Q: Which surface of the target, a bacterial GIY-YIG domain-containing protein, does this 75-residue minibinder cover?

Target sequence: MSWKLYIIETKAGKLYTGITTNLTRRLQEHKNKKKGARFFYFSEPQSVVYVEDHISRSSASKREYEIKKMSRTEKMMLIKK

Starting binder: MLEREIDRLAGLLLKMDRIGKDDEESQDMVDHLAQEIVDIVYSLDDSDEVKVRKLRRLRRKARRVLPIVRRRAAQ

Backbone model:
Amino acid sequence: MSWKLYIIETKAGKLYTGITTNLTRRLQEHKNKKKGARFFYFSEPQSVVYVEDHISRSSASKREYEIKKMSRTEKMMLIKK
Amino acid sequence: MLEREIDRLAGLLLKMDRIGKDDEESQDMVDHLAQEIVDIVYSLDDSDEVKVRKLRRLRRKARRVLPIVRRRAAQ
């Protein structure tokens, strides 16, 4: 079972980092407005801007932790390369 | 119960986001808090009770960040 690390840019311009085994399903979960309008403001996905493939959850989680510590500028550098 | 905690914390972050809109450091603080909210809400491992507890702890952290954002905006 493969794991993906991803970064989503939200419509509010926030960069959200996560991991999943099913990116399509995960994106649909993020499009759900049932958690309230104010929460949706920060979480509504616009696009997937970065993906890494990982062989294990452990590998993906380690990378997720590293990326979550980054500033916005650092994440943008990763995305553009 | 969970939805109320989500809404309360999201409202606080929205306030900080507006106050600190022109300050890069404030935006980074809000970005990190927003990441934490989304992580808690969509956790597959946590029960609703655990999520509520984590959101309440995060709200306390966010309330300590708010005066910093306000101070920076006043500069």

A: Two binder helices cover an aromatic patch formed by target Y16, F39 and F42, bordered by basic residues including K14, K35, R38 and K68. All structures and binding outcomes here are computed predictions, not measurements. Each candidate is made from, and compared with, the best design so far, called the template.

Q: True or false: the E3L candidate binds less tightly than the template.

A: False; predicted binding is roughly equal, so the template stays. Binder E3 has no steady partner, while leucine rests against target K35 without evident benefit.

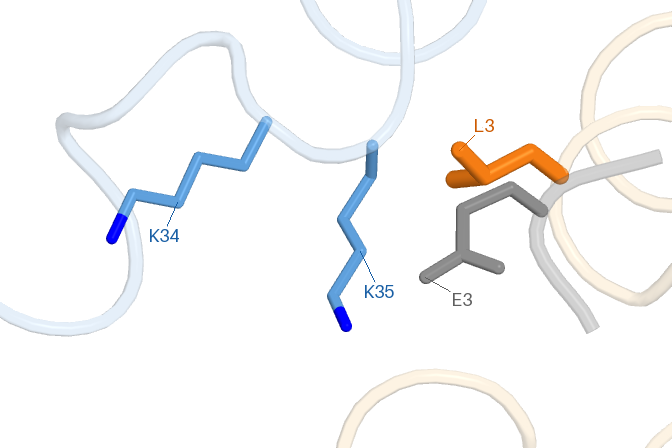
E3L beside target K34 and K35, with the old side chain grey, the new one orange and target residues blue. Only one of the repeated predictions is pictured each time, with dashes for its possible hydrogen bonds; the text follows the consensus of the predictions, so the two can differ.

Q: How does Q35W alter recognition of the target?

A: Predicted recognition worsens. Binder Q35 lies against target Y16 and K68 and hydrogen-bonds to the T17 backbone. Tryptophan keeps those neighbours and reaches target K75 but loses the bond, suggesting that extra bulk cannot replace it.

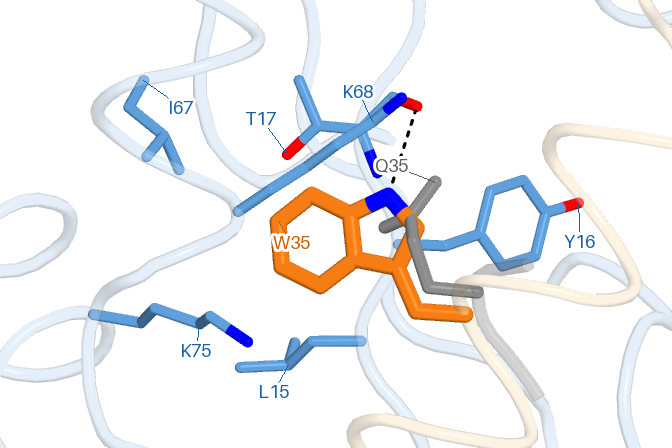
Q35W among target Y16, T17, K68 and K75.

Q: Does I6A+D31I+D39I undermine what the template does well?

A: Yes, severely, in the prediction, and the candidate cannot be placed reliably. In the template, I6 touches target K35 and F39, while D31 and D39 form salt bridges with target K14 and K68. Removing acids opposite lysines plausibly hurts, but no mutation is isolated.

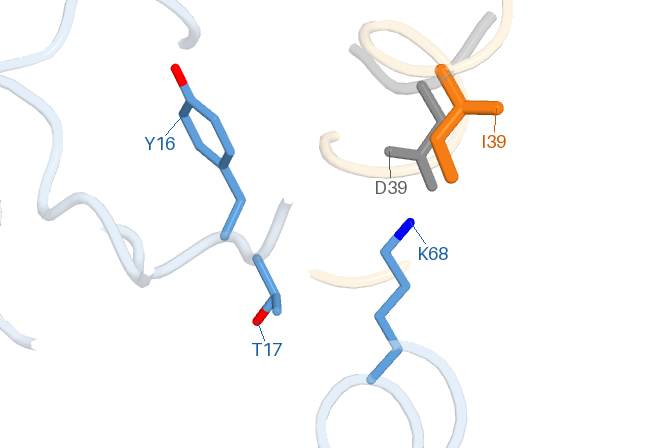
D39I near target Y16, T17 and K68.

Q: Is complex formation favoured or disfavoured by Q27Y?

A: Neither, as modelled. Binder position 27 trades a hydrogen bond with target K14 for one with the G13 backbone and contact with R72. Binder D31 switches its salt bridging from target K14 to R72 and K75, so gains and losses may cancel.

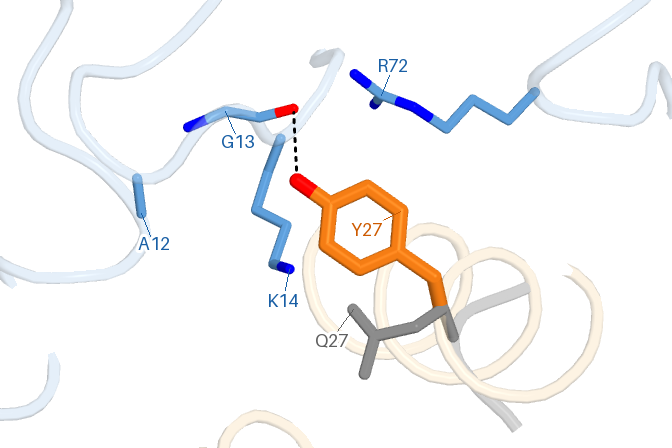
Q27Y beside target G13, K14 and R72.

Q: True or false: D7Q+A10I+H32M loosens binding.

A: True, binding is predicted to weaken. Binder D7 loses its salt bridge with target R38, and methionine lacks H32's hydrogen bonds to the target backbone at K68 and M70. Binder I10 adds contact with target F42, apparently too little to compensate.

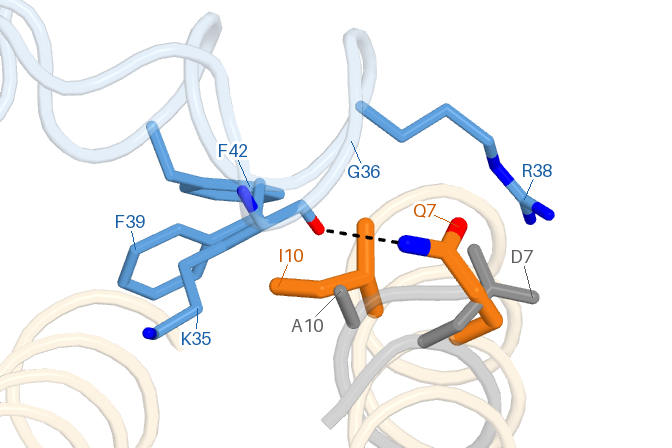
A10I and D7Q near target K35, R38, F39 and F42.

Q: What does Q35A+I37Y+D45A do to recognition?

A: Modelled recognition worsens greatly. Binder A35 loses the bond to target T17 and only grazes Y16. Binder Y37 adds target F42 to its F39 contact, and loop residue 45 loses a faint contact with target R57. Position 35 is a plausible cause, though the effects are entangled.

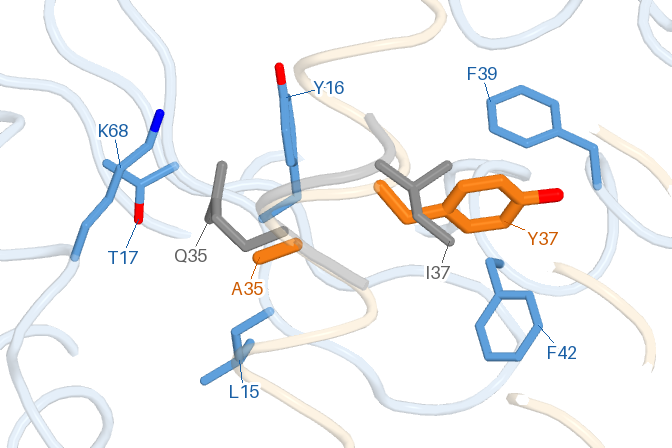
Q35A and I37Y with target Y16, T17, F39 and F42.

Q: Does Q35R undermine the template?

A: Yes, predicted binding falls sharply, with no dependable arrangement to inspect. Arginine may be too long for glutamine's backbone bond, and would bring positive charge near target K68 and K75.

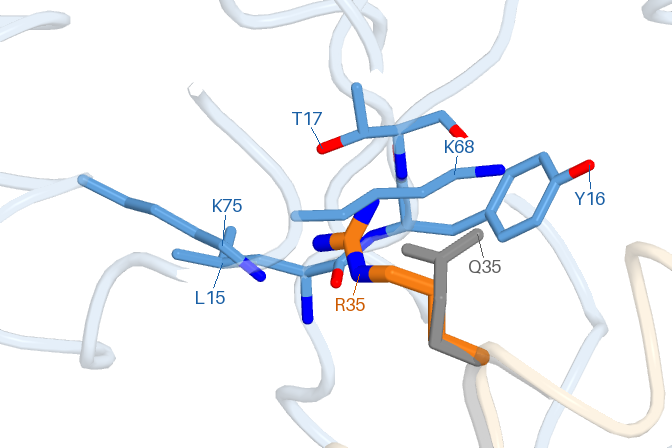
Q35R laid onto the earlier design's pose, near target Y16, T17, K68 and K75.

Q: Does V41W favour or disfavour the complex?

A: It is predicted to disfavour it. Both side chains touch target K35 and F39, but neighbouring binder Y42 loses target F39 while gaining a hydrogen bond to K35. The large ring may crowd its neighbour.

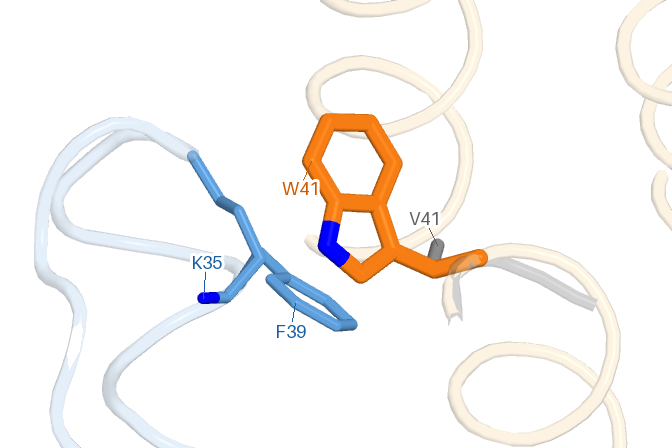
V41W against target K35 and F39.

Q: True or false: the V38I candidate binds less tightly.

A: False; it is predicted to bind more tightly and becomes the template. Isoleucine keeps valine's contacts with target Y16 and F39 and also reaches F42 and S43. Its extra carbon probably fills spare room on the aromatic patch.

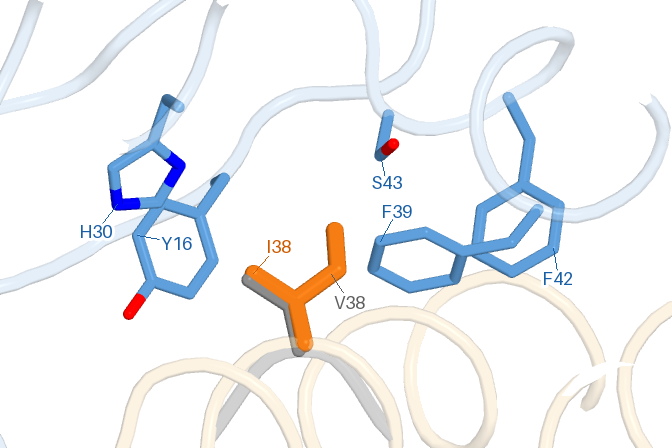
V38I among target Y16, F39, F42 and S43.

Q: How does L14K+D39N+Y42F alter recognition?

A: It becomes far worse in the prediction. Binder N39 loses the salt bridge to target K68 and the hydrogen bond to Y16. Lysine at binder 14 loses target R38 and sets a charge against Y41 and F42. Either could be costly, while binder F42 retains the tyrosine's contacts.

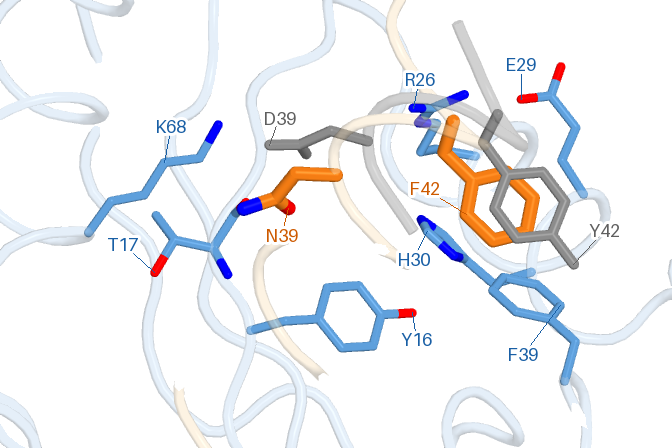
Y42F and D39N near target Y16, R26, H30, F39 and K68.

Q: Does Y42F alone undermine the template?

A: No, it improves predicted binding and is carried forward, which points to its companions as the previous candidate's problem. The ring still meets target E29, H30 and F39, and its backbone still bonds to R26. These unchanged contacts do not explain the gain.

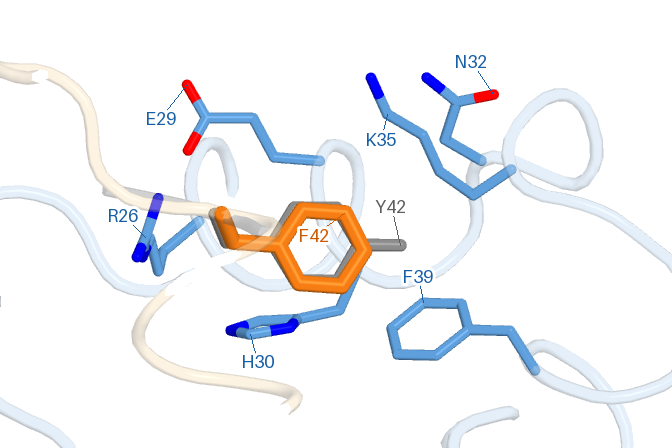
Y42F beside target R26, E29, H30 and F39.

Q: Is complex formation favoured or disfavoured by E3L+I37Q+I38W?

A: Favoured, as computed, and all three mutations enter the template. Binder I38 touches target Y16, F39 and S43, whereas tryptophan spans Y6, I8, Y16, T17 and H30. Binder L3 meets target K35, and Q37 keeps the contact with target F39. The broad ring's reach across the target's strands may help, but its share is not isolated.

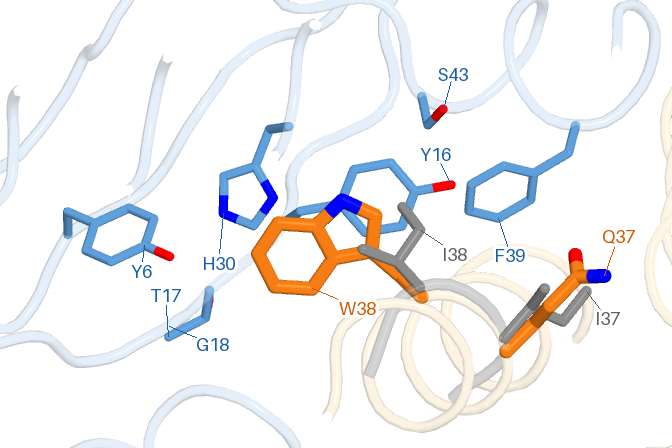
I38W and I37Q with target Y6, Y16, T17, H30 and F39.

Q: True or false: L13A+Q35F+Q37V weakens binding.

A: True, by a large predicted margin, and no trustworthy complex emerges. Template L13 and Q37 touch target F42 and F39, respectively. Phenylalanine cannot make Q35's bond to target T17, which fits the other replacements there without proving the cause.

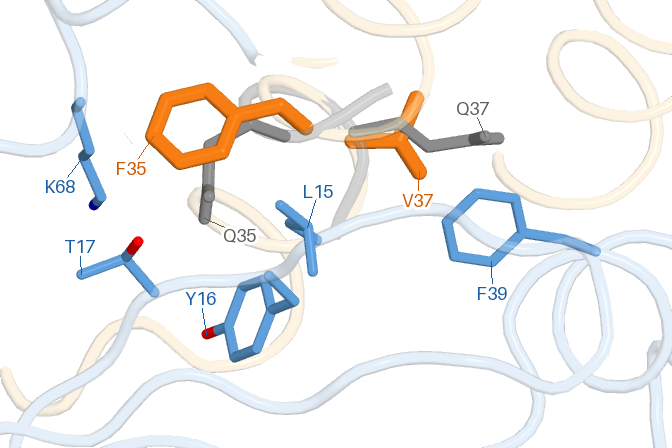
Q35F and Q37V near target Y16, T17, F39 and K68.

Q: How does recognition change with A10I+Q27W+W38N?

A: It is predicted to deteriorate sharply. Binder N38 keeps target Y16 and hydrogen-bonds to S43, but gives up Y6, I8, T17 and H30. Binder I10 gains target F42, and W27 lies against target G13, K14 and R72. Losing the central ring probably outweighs these additions.

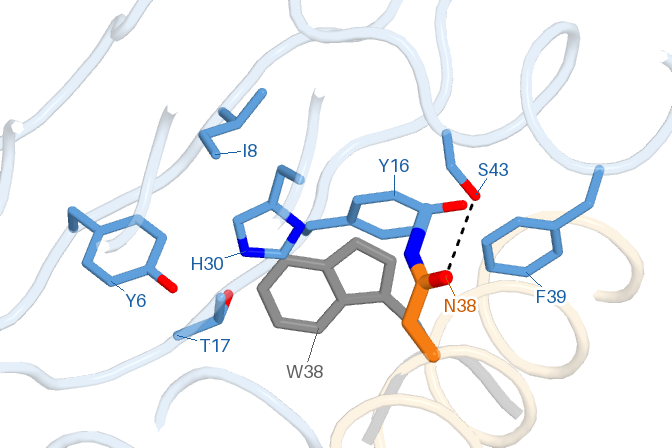
W38N among target Y6, I8, Y16, H30 and S43.

Q: Does A34K undermine what the template does well?

A: Yes, the modelled loss is large. Binder A34 sits against target Y16. Lysine also reaches target F42 but puts its charge close to K14, so repulsion is a likely cause.

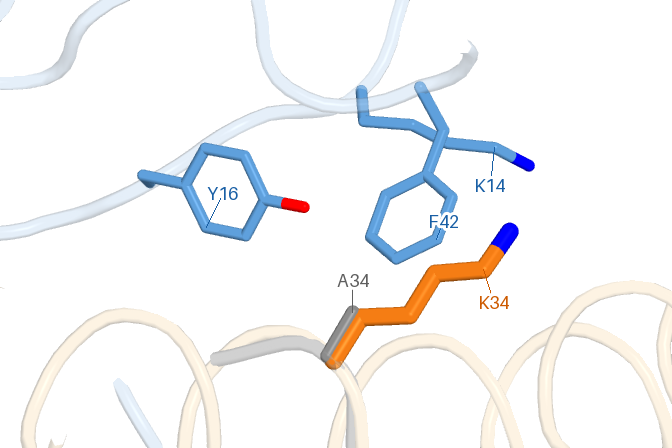
A34K beside target K14, Y16 and F42.

Q: Is the complex favoured or disfavoured by E24I?

A: Neither, according to the prediction. Binder E24 hydrogen-bonds to target T73 and isoleucine finds no lasting partner, so that bond seems dispensable.

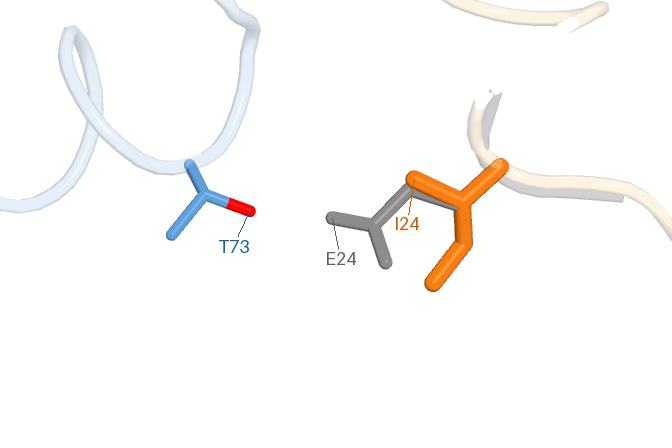
E24I near target T73.

Q: True or false: the H32S+A34M+F42Y candidate binds less tightly.

A: False; expected binding is about equal, and the template stays. Binder S32 loses the bond to target M70's backbone, M34 extends from target Y16 to K14 and F42, and binder Y42 adds a bond to target H30's backbone. Opposing effects may cancel, but position 34 appears to have room for a larger, uncharged residue.

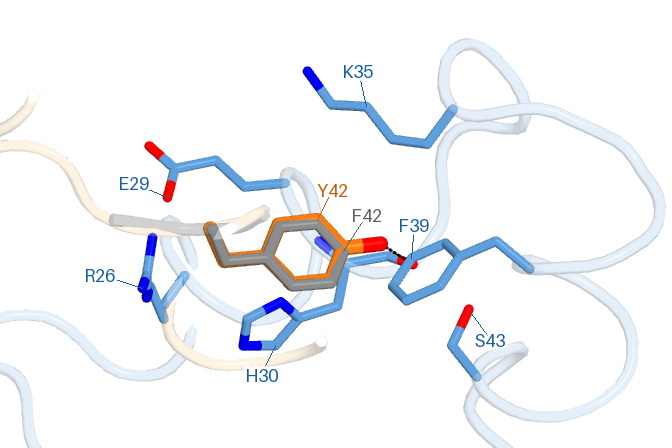
F42Y beside target R26, H30 and F39.

Q: How does D17E+Q37L+F42N alter recognition?

A: Predicted recognition worsens. Binder E17 keeps the salt bridge to target K14 but loses target F42. Binder L37 still touches target F39, which binder N42 no longer reaches. Thinner coverage of the aromatic patch may be responsible.

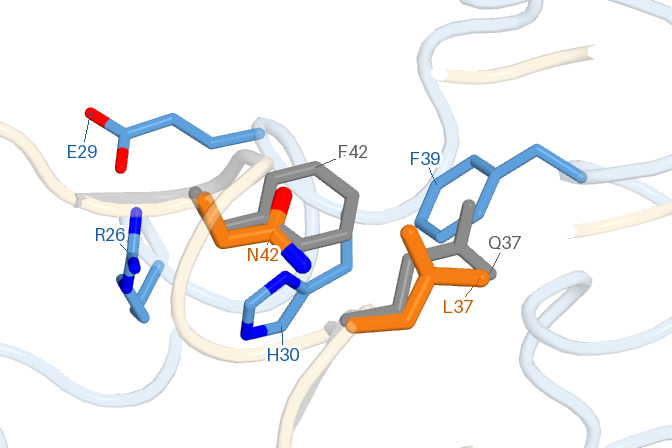
F42N and Q37L with target R26, E29, H30 and F39.

Q: Does H32R undermine the template?

A: No, it keeps pace in the prediction, without replacing it. Arginine loses histidine's bond to the target M70 backbone and only brushes K69, M70 and S71, suggesting that this bond matters little.

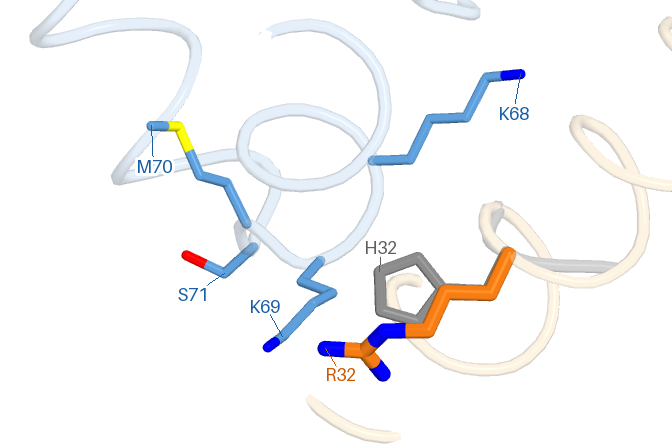
H32R near target K68, K69, M70 and S71.

Q: Which candidate is best overall?

A: The one carrying E3L+I37Q+V38W+Y42F relative to the start. Its predicted binding is far better than the starting binder's, and its interface is modelled with confidence.

Its sequence: MLLREIDRLAGLLLKMDRIGKDDEESQDMVDHLAQEQWDIVFSLDDSDEVKVRKLRRLRRKARRVLPIVRRRAAQ

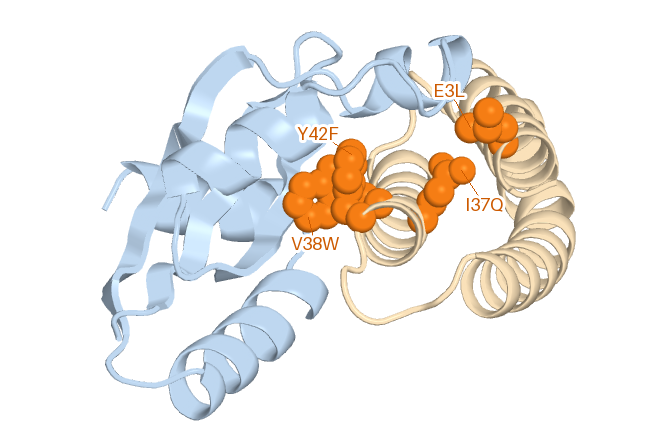
The whole final complex, with the target pale blue, the binder pale orange and side chains that differ from the start as orange spheres.

Q: What does this target want from a binder?

A: The predictions favour hydrophobic coverage of the aromatic patch. At binder 38, isoleucine beats valine, and tryptophan features in the best combination. At binder 42, phenylalanine beats tyrosine against target H30 and F39. Binder I6, A10, L13, L14 and V41 complete the cover over target F39 and F42.

They also favour keeping glutamine at binder 35, bonded to the target T17 backbone. Acids at binder 7, 17, 31 and 39 pair with target R38, K14 and K68, though they are only varied alongside other mutations. Binder positions 3, 24, 27 and 32 each tolerate the single replacement tried.

The predictions argue against positive charge at binder 34 or 35 and tryptophan at 35 or 41. Less directly, they also discourage small polar residues in place of the rings at 38 and 42.